The target is a DUF3630 domain-containing protein from Gammaproteobacteria.

Target sequence: MSTNSYSFKINSTVAKAHKQLNIESINPNIDWDSFLSFSQWLIDIIDGHFISHDLGADLHRVSFEFEETRLVLTFEENSDSVWIELDNNADIDVLTFICQLLKSYE

Starting binder sequence: MSIMDDLFKRIREIAEALRRGEREEARRRALRLREEIERARRTAKDFRRMEYLEFLFDRVWEEAFA

This is the structural model for those sequences.
């Protein structure tokens, strides 16, 4: 909550070719169980709106909205990978903006 | 329609003009819209939304005047 904060690095080849924003070097380390708390914190700092979360076999997905655009923040358990992607064929501009914004918090 | 909604709409209209190859029209619209955005910035209460709007405007501006 308000006492929790994280540091991270953005691996941004988000640019047009990849359509996803990788979040690396998250400290303190997160895992399957703590990913939800990290997600809620991250969504809050960008002024996004949390929608839901979904637990799959190897993927923990958190759906959120920013400026009327749906996005998904995903944790993959086997690799401990974390990324944000657009939920559908939405305009990449929102993801590009979020990349720029999160880099300012690095 | 709110002032912010109108500004977003006008940005989309510039982007559409650029997609149609109507670069001179896009430039004229961008010049007029810049003045309105500057005025809106002075009274903006939703700073994140204004920040996103300016990000989008900067992208169409760069394309129109590149």
């Amino acid at each position: 909550m308000s006492t929790n904060s994280y540091s991270f690095k953005i691996n941004s080849t988000v640019a047009k070719a990849h359509k996803q924003l990788n979040i690396e070097s998250i400290n303190p380390n997160i895992d399957w169980d703590s990913f939800l708390s990290f997600s809620q914190w991250l969504i809050d700092i960008i002024d996004g709106h949390f929608i839901s979360h979904d637990l799959g076999a190897d993927l923990h997905r958190v759906s959120f909205e920013f400026e009327e655009t749906r996005l998904v923040l995903t944790f993959e358990e086997n690799s401990d990978s974390v990324w944000i992607e657009l939920d559908n064929n939405a305009d990449i501009d929102v993801l590009t903006f979020i990349c720029q914004l999160l880099k300012s918090y690095e | 329609m709110s002032i912010m909604d109108d500004l977003f709409k006008r940005i989309r209209e510039i982007a559409e003009a650029l997609r149609r190859g109507e670069r001179e029209e896009a430039r004229r619209r961008a010049l007029r819209l810049r003045e309105e955005i500057e005025r809106a910035r002075r009274t903006a209460k939703d700073f994140r939304r204004m920040e996103y709007l300016e990000f989008l405007f900067d992208r169409v501006w760069e394309e129109a005047f590149a």

All structures and mutation effects here are computed predictions, not measurements.

## Design 1

Is mutating the binder's arginine 48 to methionine, glutamate 51 to tryptophan and tyrosine 52 to methionine beneficial, detrimental or neutral? Highly detrimental, by prediction, with no reliable placement on the target. In the starting baseline, Arg48 hydrogen-bonds to the backbone of target Ile45 and Ile46 and forms a salt bridge with Asp47, which methionine cannot do. Glu51 and Tyr52, also on helix 3, both touch target Phe97, so the blame cannot be separated.

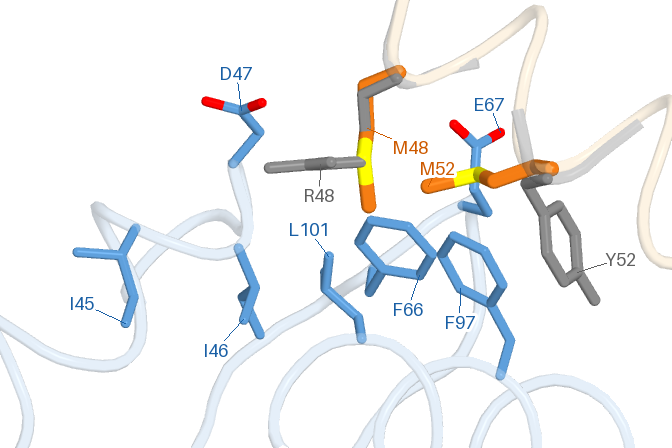
Arginine 48 and tyrosine 52 to methionine, overlaid on the earlier pose near target Asp47, Phe66 and Phe97, with old side chains gray, new ones orange and target residues blue. Throughout, dashed lines are the polar contacts of just the one model drawn; the discussion ignores those that don't recur across predictions.

## Design 2

Do phenylalanine 8 to leucine and arginine 49 to alanine leave binding better or worse? Much worse, as modelled, and the pose is uncertain. Phe8, on helix 1, only grazes target Glu67, whereas Arg49 forms a salt bridge with it, making that the likelier loss.

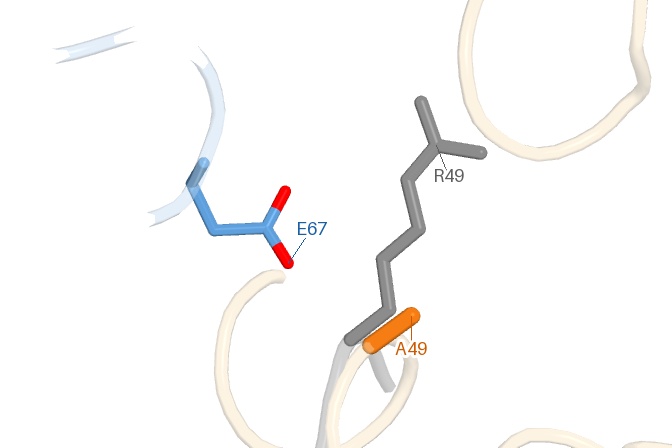
Arginine 49 to alanine, overlaid on the earlier pose beside target Glu67.

## Design 3

Would glutamate 51 to glycine change binding? Yes, it is predicted to be far weaker. Glu51 rests against target Phe97, which glycine hardly reaches. Glycine may also loosen the helix.

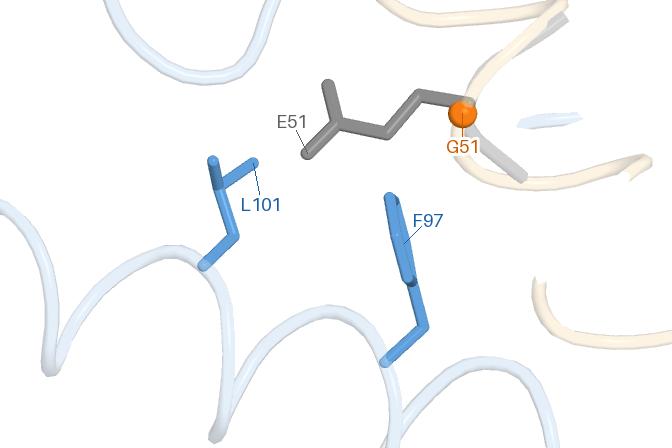
Glutamate 51 to glycine, with target Phe97 and Leu101.

## Design 4

Are arginine 48 to tryptophan, arginine 49 to lysine and glutamate 51 to phenylalanine favourable or unfavourable? Strongly unfavourable in the prediction, which finds no dependable pose. Lysine keeps the charge facing target Glu67, but tryptophan cannot form a salt bridge with target Asp47, and two new rings may crowd the site.

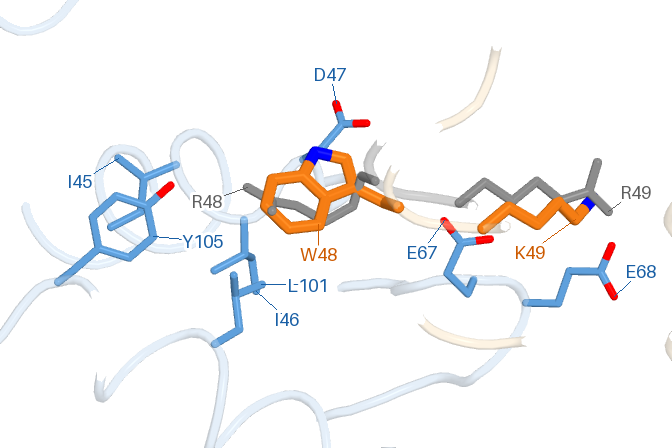
Arginine 48 to tryptophan and arginine 49 to lysine, near target Asp47 and Glu67.

## Design 5

Which label suits phenylalanine 8 to tyrosine with phenylalanine 55 to tyrosine: beneficial, detrimental or neutral? Detrimental, by a wide predicted margin. Tyr8 gains a hydrogen bond to target Glu67, but position 55, which lay against target Asp93, Thr96, Phe97 and Gln100, keeps only Phe97. Binder Asp5 also nears the like-charged target Glu68. These costs probably outweigh the new bond.

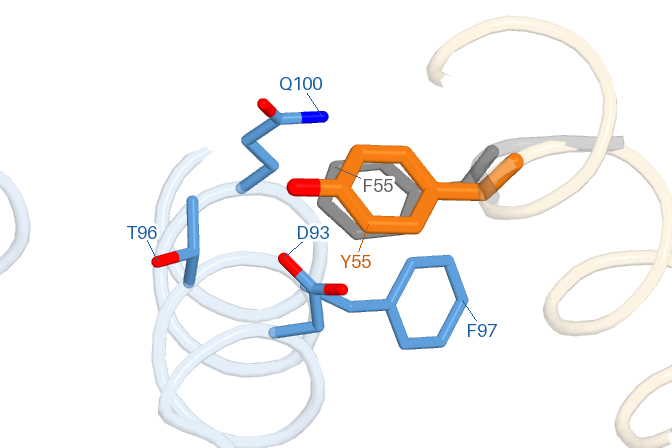
Phenylalanine 55 to tyrosine, with target Asp93, Thr96, Phe97 and Gln100.

## Design 6

Is binding better or worse with alanine 15 to arginine and arginine 59 to threonine? Better, the prediction says, and this becomes the baseline. The salt bridge to target Asp93 passes from position 59 on helix 3 to the previously idle position 15 on helix 1, perhaps a better angle of approach.

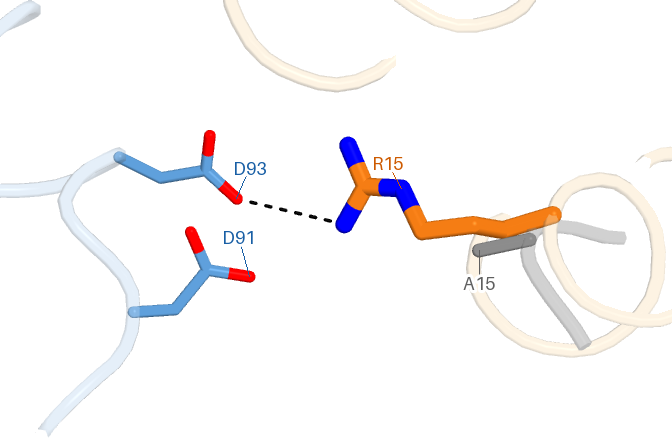
Alanine 15 to arginine, with target Asp91 and Asp93.

## Design 7

Does phenylalanine 55 to alanine make any difference? Yes, expected binding is much weaker, with no settled pose. A methyl group is presumably too small to replace the ring covering target Asp93, Thr96 and Phe97.

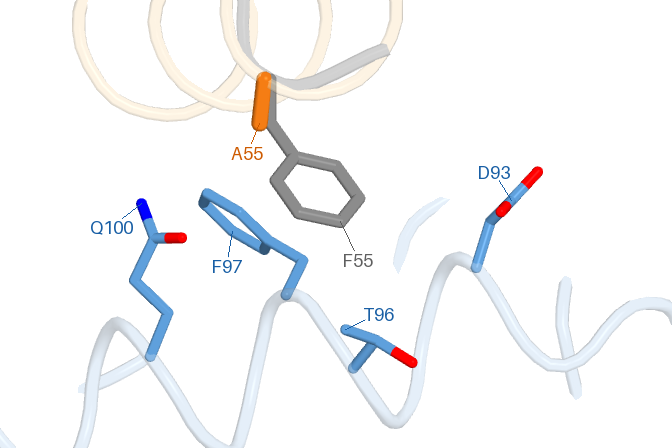
Phenylalanine 55 to alanine, overlaid on the earlier pose near target Thr96 and Phe97.

## Design 8

Do arginine 15 to glutamine and arginine 49 to isoleucine favour binding? No, they are predicted to be very unfavourable, leaving the placement unclear. Neutral side chains cannot keep the salt bridges to target Asp93 and Glu67, and either loss could be responsible.

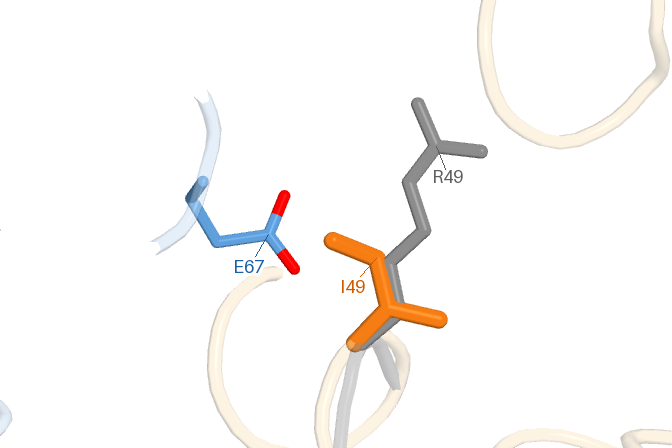
Arginine 49 to isoleucine, overlaid on the earlier pose beside target Glu67.

## Design 9

Is glutamate 22 to arginine beneficial, detrimental or neutral? Neutral, as computed, so the baseline stays. This loop position makes no lasting target contact with either charge.

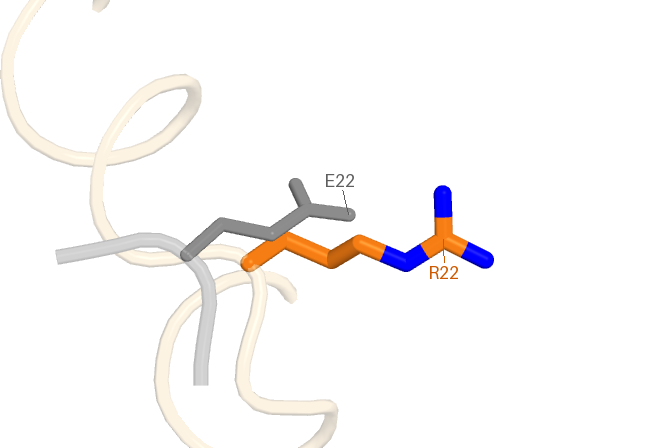
Glutamate 22 to arginine, with no target residue close enough to draw.

## Design 10

Do aspartate 5 to lysine and phenylalanine 47 to proline improve or worsen binding? They worsen predicted binding. Neither position steadily touches the target before or after, so contacts offer no explanation. Proline might disturb helix 3 beside the binder's Arg48.

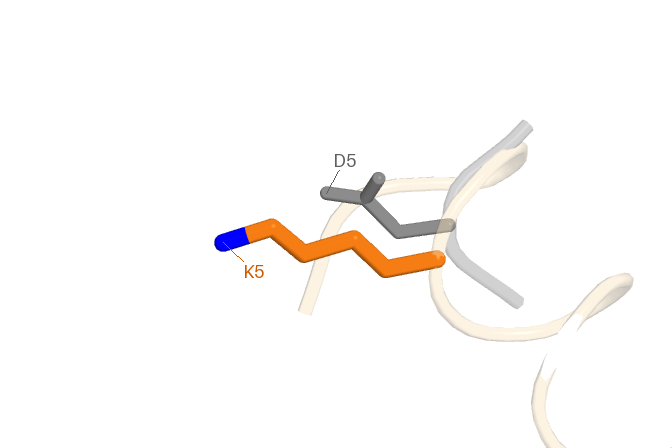
Aspartate 5 to lysine, with no target residue nearby.

## Design 11

Would arginine 15 to glutamine, arginine 49 to methionine and tyrosine 52 to phenylalanine alter binding? Yes, modelled binding is far weaker and the pose unreliable. The charges facing target Asp93 and Glu67 again disappear. Tyr52, which sits against target Phe66, Glu67, Val94 and Phe97, loses only its hydroxyl, whose importance remains unknown.

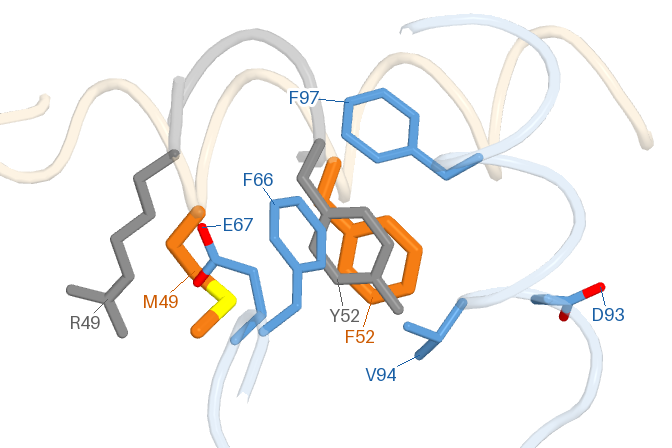
Tyrosine 52 to phenylalanine and arginine 49 to methionine, near target Phe66, Glu67 and Phe97.

## Design 12

Are phenylalanine 8 to alanine and methionine 50 to glutamine favourable or unfavourable? Unfavourable, by prediction. Neither site holds a steady target contact in either design, so the cause may lie in the binder's own packing.

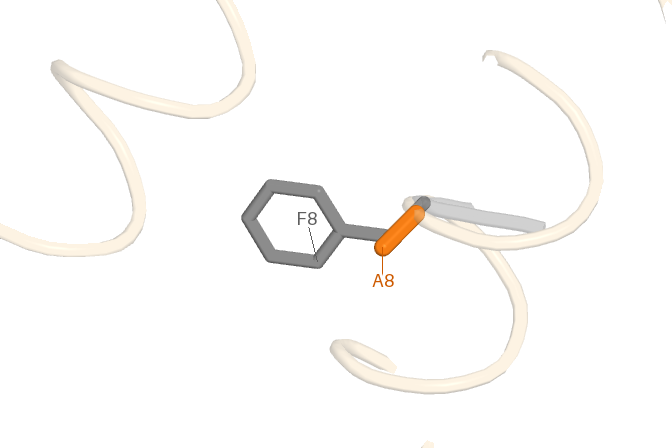
Phenylalanine 8 to alanine, with no target residue in range.

## Design 13

How would you label arginine 34 to methionine, glutamate 51 to glutamine and phenylalanine 57 to tyrosine together? Beneficial in the prediction, and all three enter the baseline. Gln51 keeps the contact with target Phe97 while shedding a negative charge near an acidic surface; positions 34 and 57 stay off the interface. Binder Ser2 and Met4 now engage target Glu68, though Arg48 leaves target Phe97 and Asp46 nears target Glu67. No single mutation can take the credit.

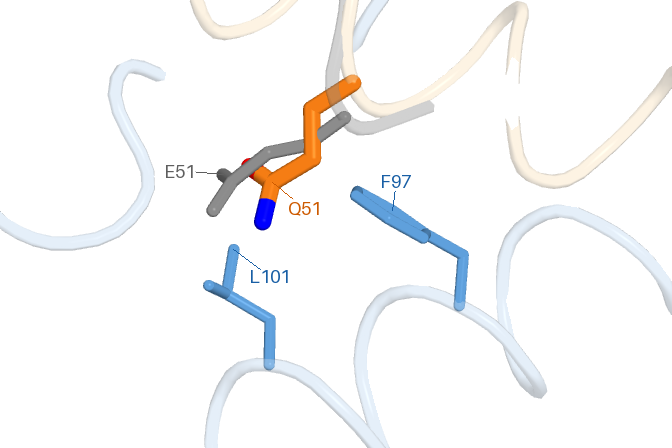
Glutamate 51 to glutamine, with target Phe97 and Leu101.

## Design 14

Does arginine 48 to leucine leave binding better or worse? Far worse, as predicted. Leucine lies against target Phe66, Phe97 and Leu101, but the backbone hydrogen bonds and the salt bridge to target Asp47 vanish. Binder Asp46 approaches that same aspartate, while Tyr52 loses target Phe66 and Leu56 loses target Asp93. Hydrophobic contact apparently cannot replace the polar anchor.

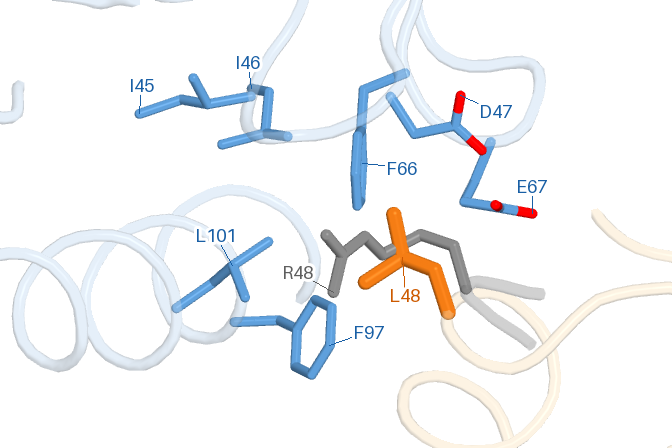
Arginine 48 to leucine, with target Ile45, Ile46, Asp47 and Phe66.

## Design 15

Would the binder hold any differently with arginine 12 to alanine? No, predicted binding is essentially unchanged, and the baseline keeps Arg12. Its salt bridge to target Asp91 is lost in the variant, so that pairing seems dispensable.

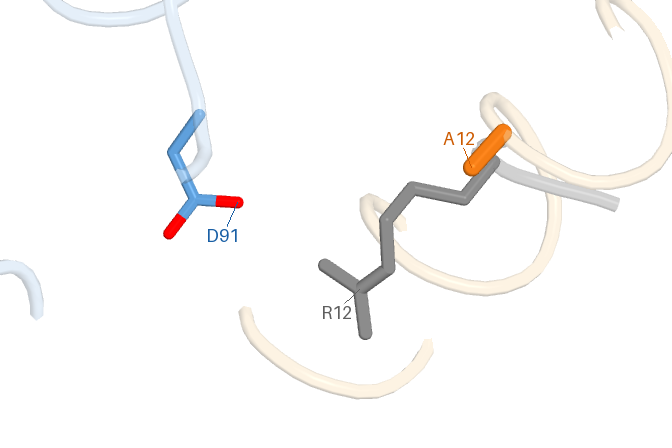
Arginine 12 to alanine, with target Asp91.

## Design 16

Is phenylalanine 8 to leucine favourable or unfavourable? Favourable, as modelled, and it joins the baseline. The ring only brushes target Thr69 and Asp91, whereas leucine settles against Asp93, perhaps a closer fit. Binder Ser2 also packs against target Glu68, though Leu56 draws back from target Asp93. This further implicates the loss of Arg49 in design 2, although the baseline has since changed.

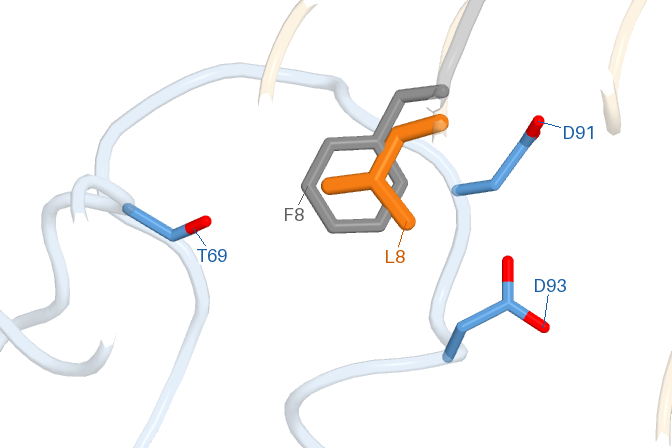
Phenylalanine 8 to leucine, with target Thr69, Asp91 and Asp93.

## Design 17

Are arginine 49 to leucine, phenylalanine 55 to arginine and leucine 56 to isoleucine beneficial, detrimental or neutral? Severely detrimental, by prediction, with no trustworthy pose. Leucine cannot keep Arg49's salt bridges to target Glu67 and now Glu68, and a charged chain replaces the ring against target Phe97. Leu56, only skimming target Asp93, probably matters less.

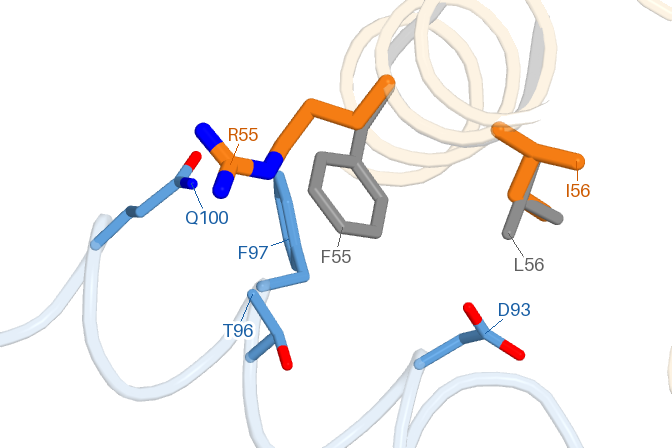
Phenylalanine 55 to arginine and leucine 56 to isoleucine, overlaid on the earlier pose near target Asp93 and Phe97.

## Design 18

Is binding better or worse after arginine 48 to valine? Worse, as computed. Valine touches target Asp47 and Phe66 but makes none of arginine's polar bonds, and binder Asp46 again nears target Asp47. The contacts do not explain why the penalty is milder than leucine's.

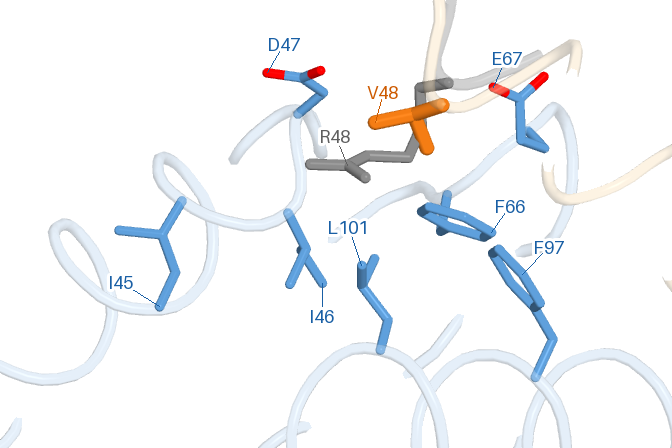
Arginine 48 to valine, with target Ile46, Asp47 and Phe66.

## Design 19

Would isoleucine 3 to glutamate, methionine 4 to glutamate and arginine 48 to histidine change binding? Yes, it is expected to be much weaker, and the placement is uncertain. Ile3 grazes target Glu68 and Met4 packs against it, so glutamates there may be repelled. Histidine, shorter and mostly neutral, probably cannot reproduce Arg48's bonds.

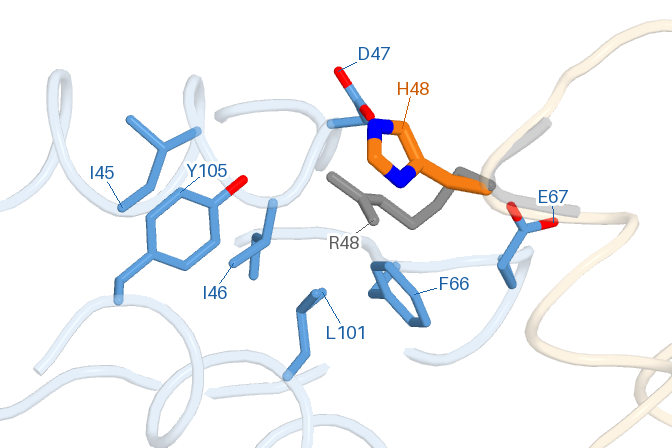
Arginine 48 to histidine, overlaid on the earlier pose near target Ile45, Ile46 and Asp47.

## What the predictions favour

Design 16 is the best overall, predicted to bind far better than the start through a confidently modelled interface. It carries Leu8, Arg15, Met34, Gln51, Tyr57 and Thr59.

Final binder sequence: MSIMDDLLKRIREIREALRRGEREEARRRALRLMEEIERARRTAKDFRRMQYLEFLYDTVWEEAFA

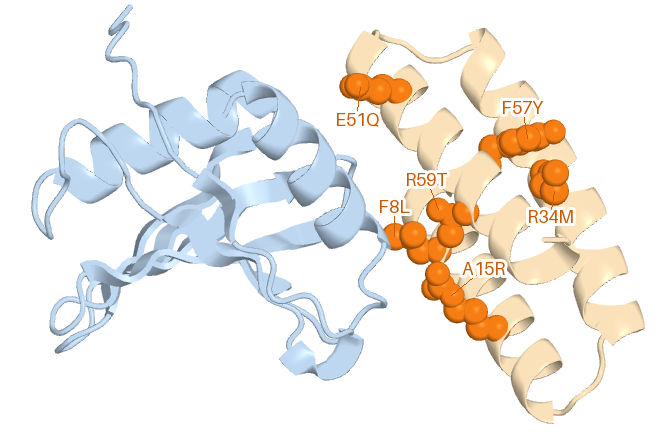
The final complex, with the target pale blue, the binder pale orange and the changed side chains as orange spheres.

The predictions favour a binder that covers the target's Phe66 and Phe97 and meets the surrounding acidic residues with arginines. Binder Arg48 has the clearest support, pairing with target Asp47 and hydrogen-bonding to the neighbouring backbone. Arg49 faces target Glu67 and Glu68, and Arg15 faces Asp93, though neither is tested alone. Arg12's salt bridge appears optional.

For packing, they favour phenylalanine at binder position 55 and leucine at 8. Tyr52 and Gln51 complete the cover over target Phe97, while Ser2 and Met4 hold target Glu68.

They disfavour replacing Arg48, shrinking position 55 to alanine and putting glycine at 51. Mutations tested only in combination also caution against tyrosine or arginine at 55, proline at 47, and acidic side chains near target Glu68.